# Shaping a nanobody against 5-carboxymethyl-2-hydroxymuconate isomerase

The target is 5-carboxymethyl-2-hydroxymuconate isomerase from Gammaproteobacteria, possibly a single domain of the enzyme. Its binding site consists mostly of helices, with a few adjoining loop residues.

Target sequence: MPHCIIEYSEGLEASTAPADLINAVFQGALSSGLFTEPDIKTRALCYKHYQTGSKQQEFVHVTLKILSGRTIEQRSDLSEAVLKGLQVIELSDVSLTVEVCNMEKYSYAKAVQ

Starting nanobody (VHH): QVQLVESGGGLVQPGGSLRLSCAASGSSIRFAPVGWYRQAPGKQRELVAHILIGGKTDYADSVKGRFTISRDNAKNTVYLQMNSLKPEDTAVYYCNELWYSPTLGRWVPARGYDSWGQGTQVTVSS

Here is the predicted structure of the unmutated complex.
Amino acid sequence: MPHCIIEYSEGLEASTAPADLINAVFQGALSSGLFTEPDIKTRALCYKHYQTGSKQQEFVHVTLKILSGRTIEQRSDLSEAVLKGLQVIELSDVSLTVEVCNMEKYSYAKAVQ
Amino acid sequence: QVQLVESGGGLVQPGGSLRLSCAASGSSIRFAPVGWYRQAPGKQRELVAHILIGGKTDYADSVKGRFTISRDNAKNTVYLQMNSLKPEDTAVYYCNELWYSPTLGRWVPARGYDSWGQGTQVTVSS
């Protein structure tokens, strides 16, 4: 069950709708072939206060929390697929980063009501 | 913009084999879903196979077990290996980049149904 968590700097909203980031990450995660469409949970959090060096560069950072058991190759393909999804938006002068974090499958609980 | 060019079609006898190529230029298709479509005379275009970024594949029932889609990232090319060809496989074959439509619940051409290449003709006839 992938949880796709987008963190981005507020300055990015001048040129990009947060929904476009969400769609881009969703498309990347689904394109990896590791997940079924209804299981992908994507959300975004805006940061009003940030420091990115001497220039205040805008950023998007995506954390993909996935159940353990995938190979390093599968996880690497996943992070690159999501990065590609973000690059399709053609954002300019922005730092884009994606990481994949394992969640322990035997301590993960889910219910659909 | 990526451009996709189909090749490898031809005339073969029933039971024969062909390998189609979908060569990309302009940019890498390493991280894009790609599908092969076909259109027989008088028929609508149908998706026969697709491949996702991680290598996961899916096939139309009519070709499952006979066709194999694959990707060679070094050559920036997607292939369709077609074995045990039948007369009903006669069609123009097209490849396209795919996008998932949440509204339709399926993979569709990323640039719409108006963005097709020339295709490659496959004719299966004795």

All structures and outcomes here come from a computational model, not from measurement, so real binding may differ. Numbering is sequential along each chain rather than by an antibody scheme. Each step makes one or more replacements in the binding loops (CDRs) of the template, the best design so far, and is judged against it.

## CDR1 and CDR2 around target residues Ser31 to Leu34

Q: Binder Gly54 in CDR2 forms a backbone-to-backbone hydrogen bond with target Ser32. What does G54I do?

A: The predicted effect is positive, and this becomes the template. Ile54 keeps the bond and packs against target Ser32, Gly33 and Leu34, probably covering surface that glycine leaves bare.

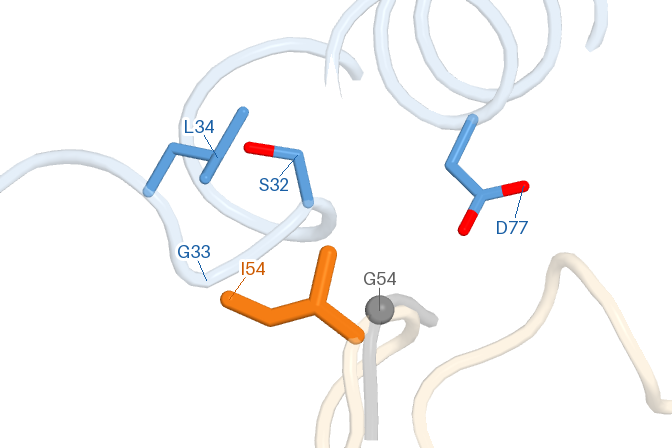
G54I, with the old residue in gray, the new one in orange and target Ser32, Gly33, Leu34 and Asp77 in blue. The close-ups each come from a single predicted structure, whose polar contacts are dashed; some don't hold up in repeat predictions, and the text doesn't count them.

Q: Binder Pro33 in CDR1 rests against target Ser31. How does P33V compare?

A: It scores about level, so the template stays. Valine also touches Ser31 and, being similar in size, seems to fill the same space.

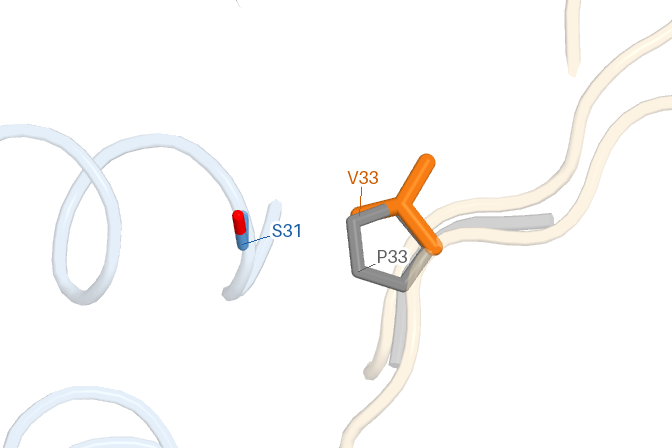
P33V beside target Ser31.

## CDR1 and CDR3 along the helices

Q: Binder Trp99 in CDR3 lies against target Gln27. What follows from W99L?

A: It is predicted to weaken binding greatly and is discarded. The nanobody can no longer be placed reliably, which suggests that the broad indole ring gives support that leucine cannot.

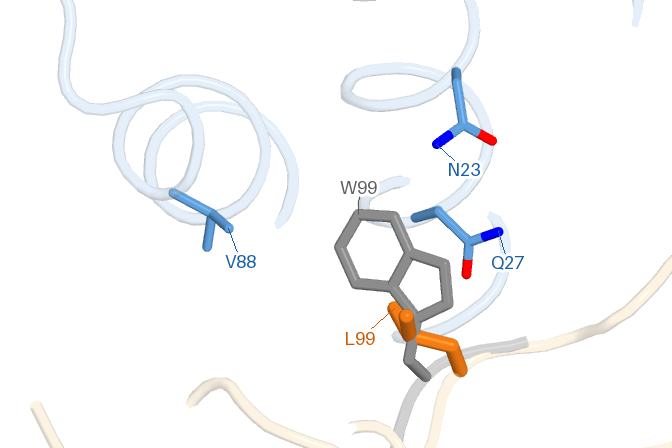
W99L with target Asn23, Gln27 and Val88.

Q: Binder Arg30 in CDR1 forms a salt bridge with target Asp77. How does R30W fare?

A: It scores far below the template and is dropped. Its binding geometry is uncertain, but neutral tryptophan cannot form the salt bridge, a likely cause of the loss.

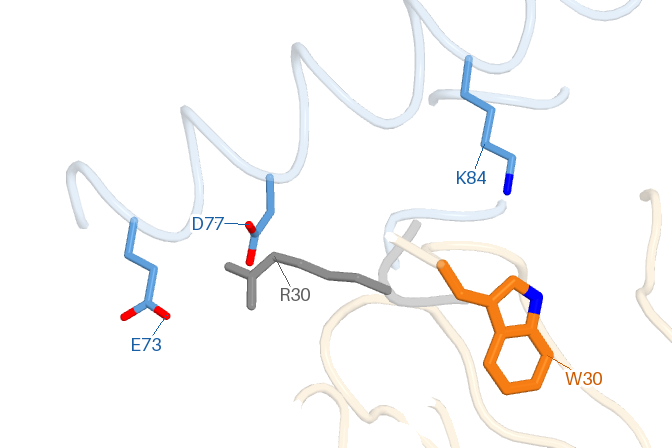
R30W overlaid on the template's pose, with target Glu73, Asp77 and Lys84.

Q: Binder Ala32 in CDR1 has no consistent contact, and Pro102 in CDR3 only grazes target Phe26 and Gln27. What does A32S/P102L do?

A: The pair is expected to enhance affinity and is carried forward. Binder Ser32 hydrogen-bonds to target Lys84, while Leu102 packs against target Phe26. Either contact could explain the gain, and this step does not separate them.

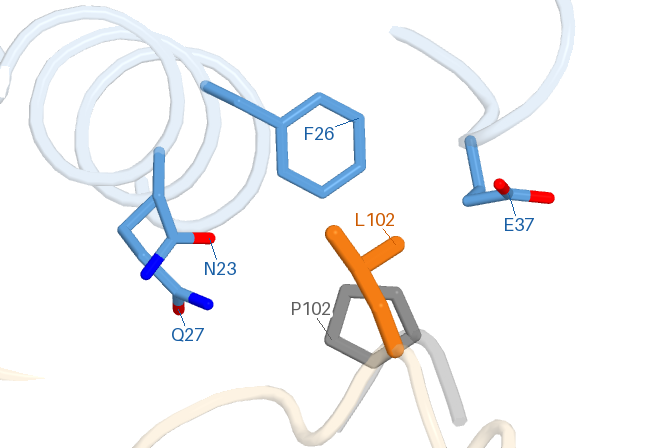
P102L with target Asn23, Phe26, Gln27 and Glu37.

Q: In CDR1, binder Phe31 lies across target Asp77, Glu80 and Lys84, and Pro33 meets target Ser31. What is the effect of F31Y/P33L?

A: The predicted effect is negative, and neither replacement is kept. Both new residues retain the old partners. Elsewhere, binder Leu52 gains contact with target Ser31 and Leu102 with target Glu37, while binder Lys56 leaves target Gly33. These shifts do not clearly explain the decline.

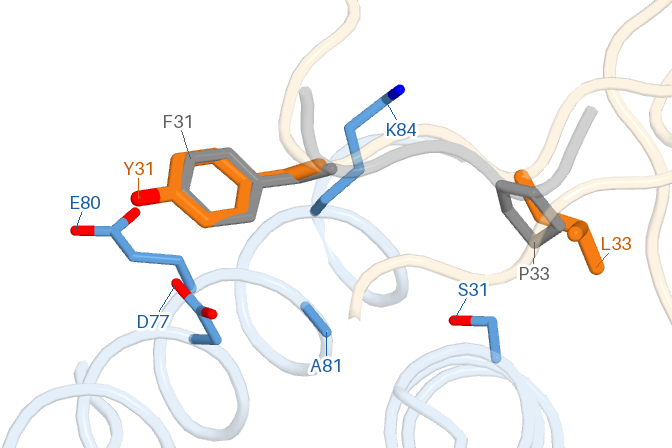
F31Y/P33L with target Ser31, Asp77, Glu80 and Lys84.

Q: What about F31Y alone, at the binder ring that covers target Asp77, Glu80 and Lys84?

A: The predicted effect is neutral, leaving the template unchanged. Tyrosine covers the same residues, while binder Leu102 reaches target Glu37 and Trp99 loses target Val88. The hydroxyl appears tolerated, which implicates P33L, alone or in combination, in the previous step.

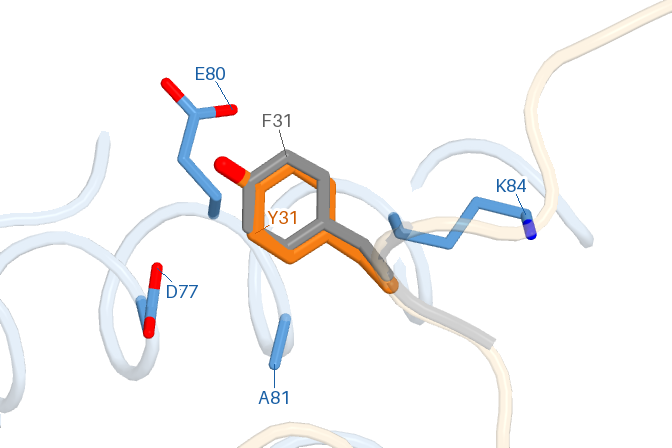
F31Y with target Asp77, Glu80, Ala81 and Lys84.

## The target stretch from Gln27 to Gly33

Q: Binder Leu52 in CDR2 sits against target Gly33. How does L52V score?

A: It is far inferior by the score and is set aside. Valine still touches Gly33, and binder Lys56 trades packing there for a hydrogen bond to the Gly33 backbone. Valine's shorter reach may matter, though the contacts hardly account for so large a drop.

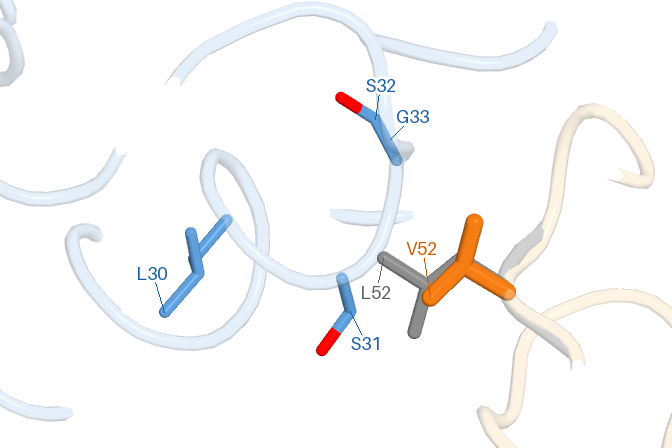
L52V with target Leu30, Ser31, Ser32 and Gly33.

Q: Binder Ile53 in CDR2 shares a backbone hydrogen bond with target Ser31 and packs against Ser31, Ser32 and Ala81. Binder Trp99 touches target Gln27 and Val88. What does I53P/W99L do?

A: It is expected to reduce affinity sharply and is not adopted. Pro53 retains only packing against Ser31, Leu99 just brushes Gln27, and binder Ile54 loses its backbone bond to target Ser32. Proline, which lacks an amide hydrogen, plausibly disrupts the backbone pairing. However, W99L is already very costly alone, so proline's share is unknown.

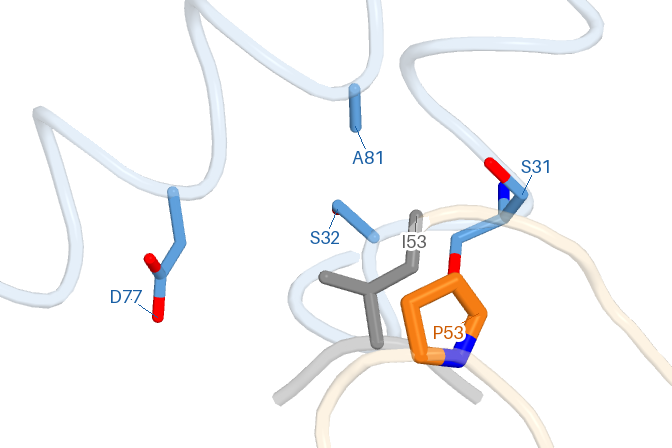
I53P with target Ser31, Ser32, Asp77 and Ala81.

Q: The ring of binder Pro33 contacts target Ser31. What happens with P33G?

A: The variant scores below the template and is dropped. Glycine scarcely reaches Ser31, although binder Leu52 now touches it and Leu102 meets target Glu37. Lost packing or a more flexible loop may be responsible.

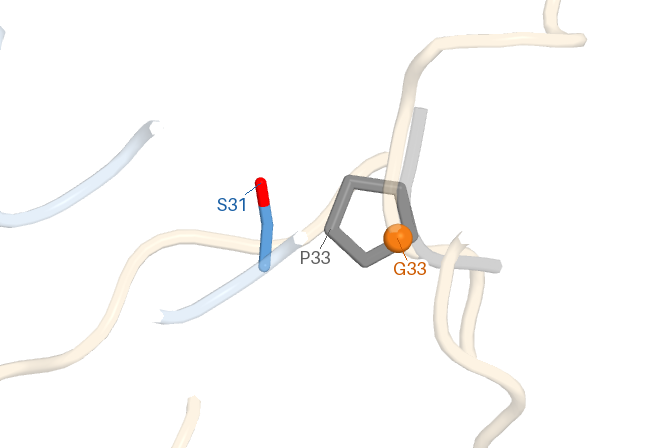
P33G beside target Ser31.

Q: Binder Phe31 covers target Asp77, Glu80 and Lys84. Tyr100 in CDR3 makes a backbone hydrogen bond to target Gln27 and packs against Leu30 and Glu37. How does F31Y/Y100P fare?

A: The predicted effect is strongly negative, and the template stands. No dependable bound arrangement emerges. Since F31Y alone is neutral, Y100P is the likely cause, as proline removes the aromatic ring and constrains the backbone.

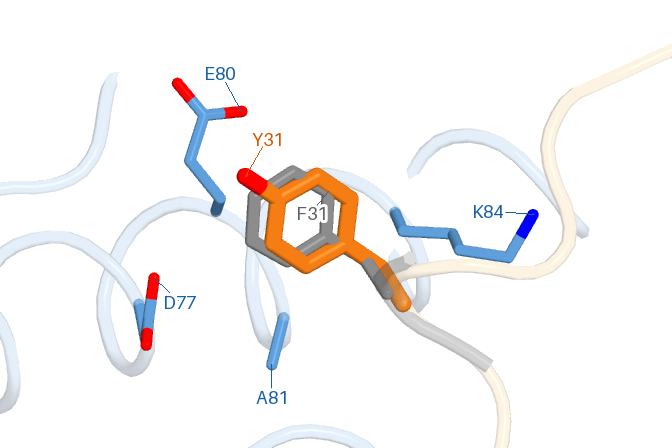
The F31Y replacement of this pair, with target Asp77, Glu80, Ala81 and Lys84.

Q: Binder Leu52 touches target Gly33. Binder Ile54 bonds to the backbone of target Ser32 and, in this template, packs against Ser32, Leu34, Gln74 and Asp77. What does L52Y/I54N do?

A: It is predicted to strengthen binding, and both replacements enter the template. Tyr52 spans target Ser31 and Gly33. Asn54 keeps the backbone bond, touches target Ser32 and Gly33, and adds a hydrogen bond to the Gly33 backbone, while binder Lys56 loses its packing there. Glycine leaves the main chain accessible, which may suit both a flat ring and a polar amide, but neither replacement can be credited alone.

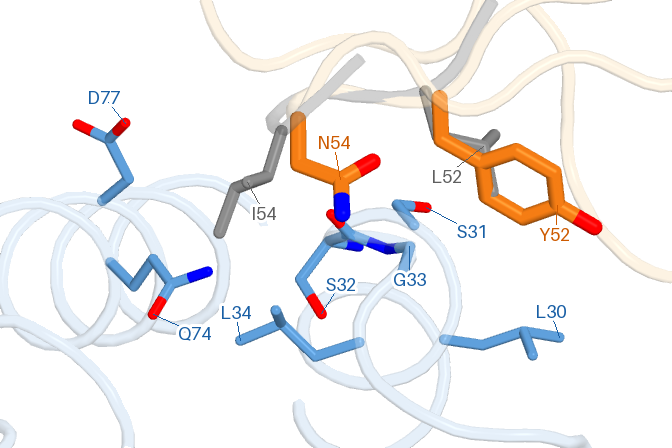
L52Y/I54N with target Leu30 through Leu34, Gln74 and Asp77.

Q: Binder Tyr52 now lies over target Ser31 and Gly33. What is the effect of Y52A?

A: It scores far below the template, so tyrosine stays. Alanine only skims target Ser31, Ser32 and Gly33. Together with L52V, this suggests that the position needs a side chain with reach.

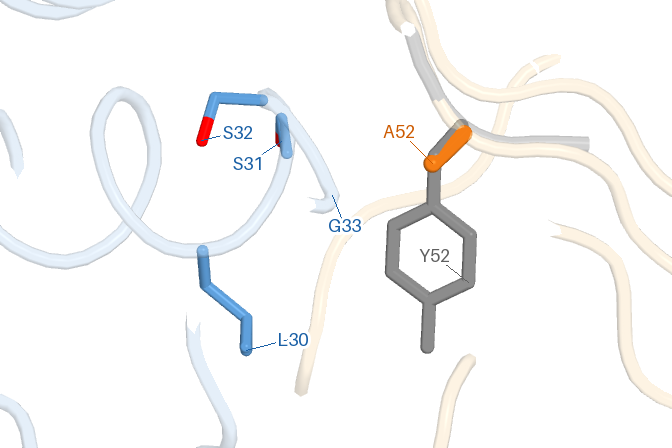
Y52A with target Leu30, Ser31, Ser32 and Gly33.

Q: Binder Pro33 still rests against target Ser31. How does P33L alone fare in the present template?

A: It is superior by the score and is kept. Leucine touches the same serine, so the contacts offer no clear reason. Its earlier pairing with F31Y scores below a template containing Leu52 and Ile54, so its value probably depends on the surrounding binder residues.

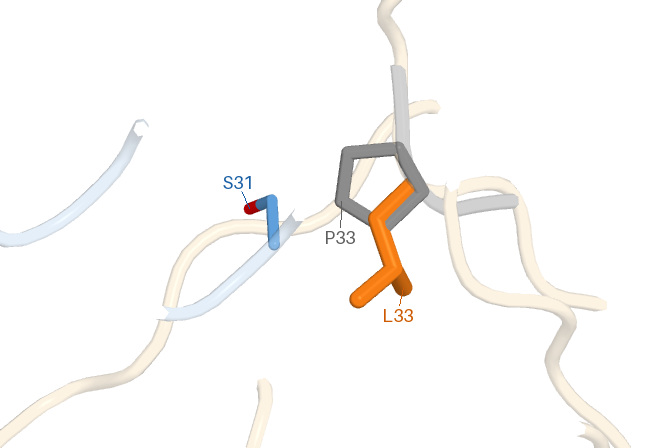
P33L beside target Ser31.

## The Phe26 and Glu37 patch and the adjoining loop

Q: Binder Leu102 packs against target Phe26 and Glu37. What does L102A do?

A: Predicted binding is essentially unchanged, and the template keeps leucine. Alanine makes no lasting contact, so this packing seems to contribute little. That hints, without proof, that A32S matters more in the earlier A32S/P102L gain.

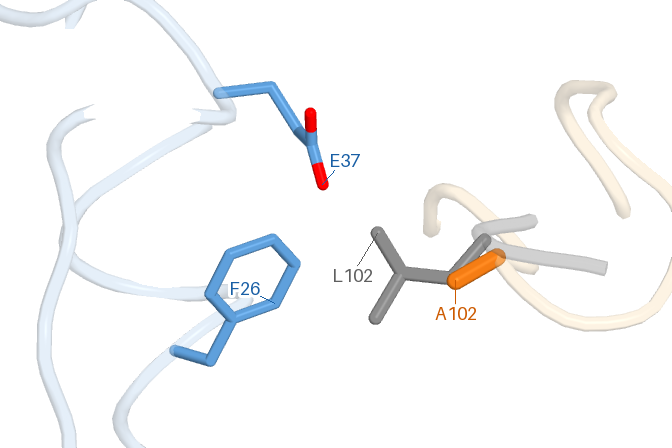
L102A with target Phe26 and Glu37.

Q: Binder Tyr52 covers target Ser31 and Gly33, while Ile53 bonds to the backbone of target Ser31 and touches Ser31, Ser32 and Ala81. How does Y52D/I53Y compare?

A: It is expected to reduce affinity greatly and is discarded. Asp52 has no stable contact. Tyr53 packs along target Ser31 to Gly33 and hydrogen-bonds to the backbone of Ser32 and Gly33, but the bond to Ser31 disappears, as do the hydrogen bonds of binder Asn54. New contacts from binder Phe31 to target Ser31 and from Trp99 to target Asn23 apparently cannot offset the disturbed CDR2 pairing. Either replacement could be responsible.

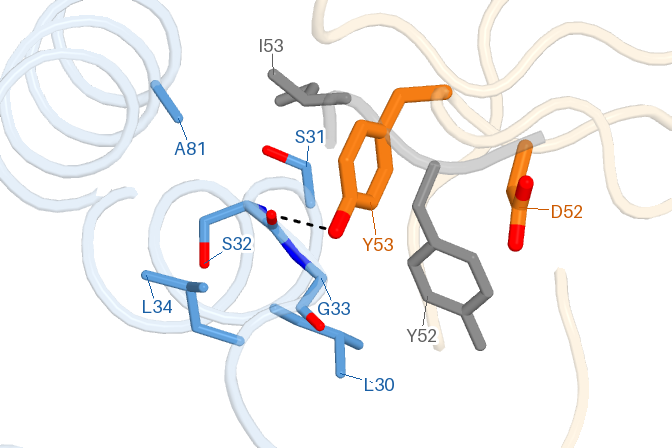
Y52D/I53Y with target Leu30 through Leu34 and Ala81.

Q: With binder Leu102 against target Phe26 and Glu37, what does L102F do?

A: It scores about the same and is not adopted. Phe102 touches only Phe26, and binder Tyr100 loses contact with target Leu30. Like L102A, this suggests that size matters little here.

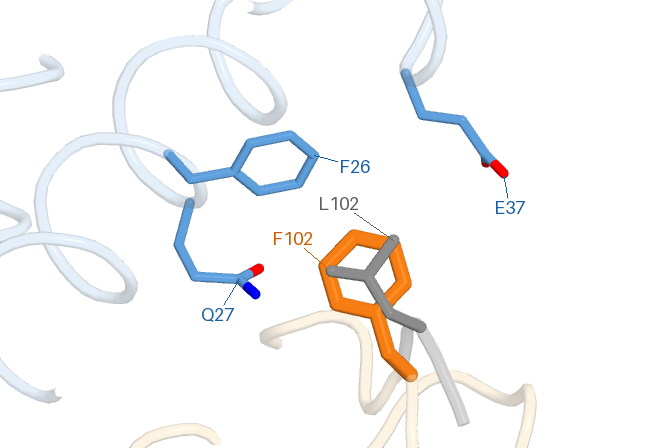
L102F with target Phe26, Gln27 and Glu37.

## The whole interface

The best design carries A32S/P33L/L52Y/G54N/P102L. It scores far above the starting nanobody, and its interface is predicted with confidence.

Final sequence: QVQLVESGGGLVQPGGSLRLSCAASGSSIRFSLVGWYRQAPGKQRELVAHIYINGKTDYADSVKGRFTISRDNAKNTVYLQMNSLKPEDTAVYYCNELWYSLTLGRWVPARGYDSWGQGTQVTVSS

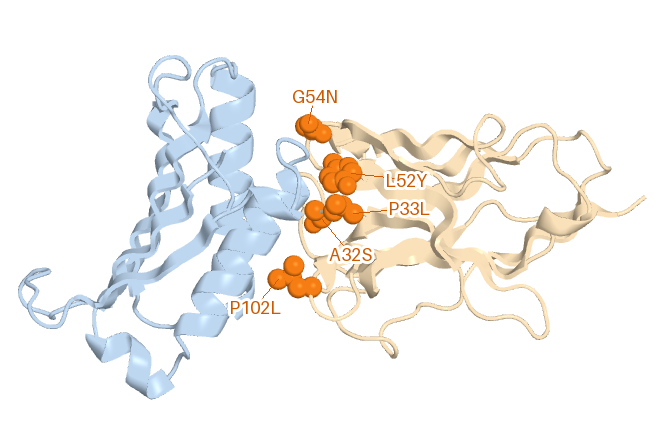
The final complex, with the target in pale blue, the binder in pale orange and side chains that differ from the start as orange spheres.

The predictions favor a binder whose CDR2 backbone, at positions 53 and 54, pairs with target Ser31 and Ser32. The preferred combination has a large side chain such as tyrosine at 52, isoleucine at 53, and asparagine at 54 bonding to the backbone of target Gly33.

Along the helices, they favor binder Arg30 paired with target Asp77, Trp99 against target Gln27 and Val88, and Tyr100 against target Leu30 and Glu37. In the best design, binder Ser32 and Glu97 give target Lys84 a hydrogen bond and a salt bridge, though neither is tested alone. Binder position 31 accepts phenylalanine or tyrosine, position 102 is permissive, and leucine at 33 helps in the design with Tyr52 and Asn54.

The replacements to avoid, by these predictions, are those that shorten the side chain at 52, remove Arg30 or Trp99, put glycine at 33 or, probably, put proline where the binder's backbone hydrogen-bonds to the target.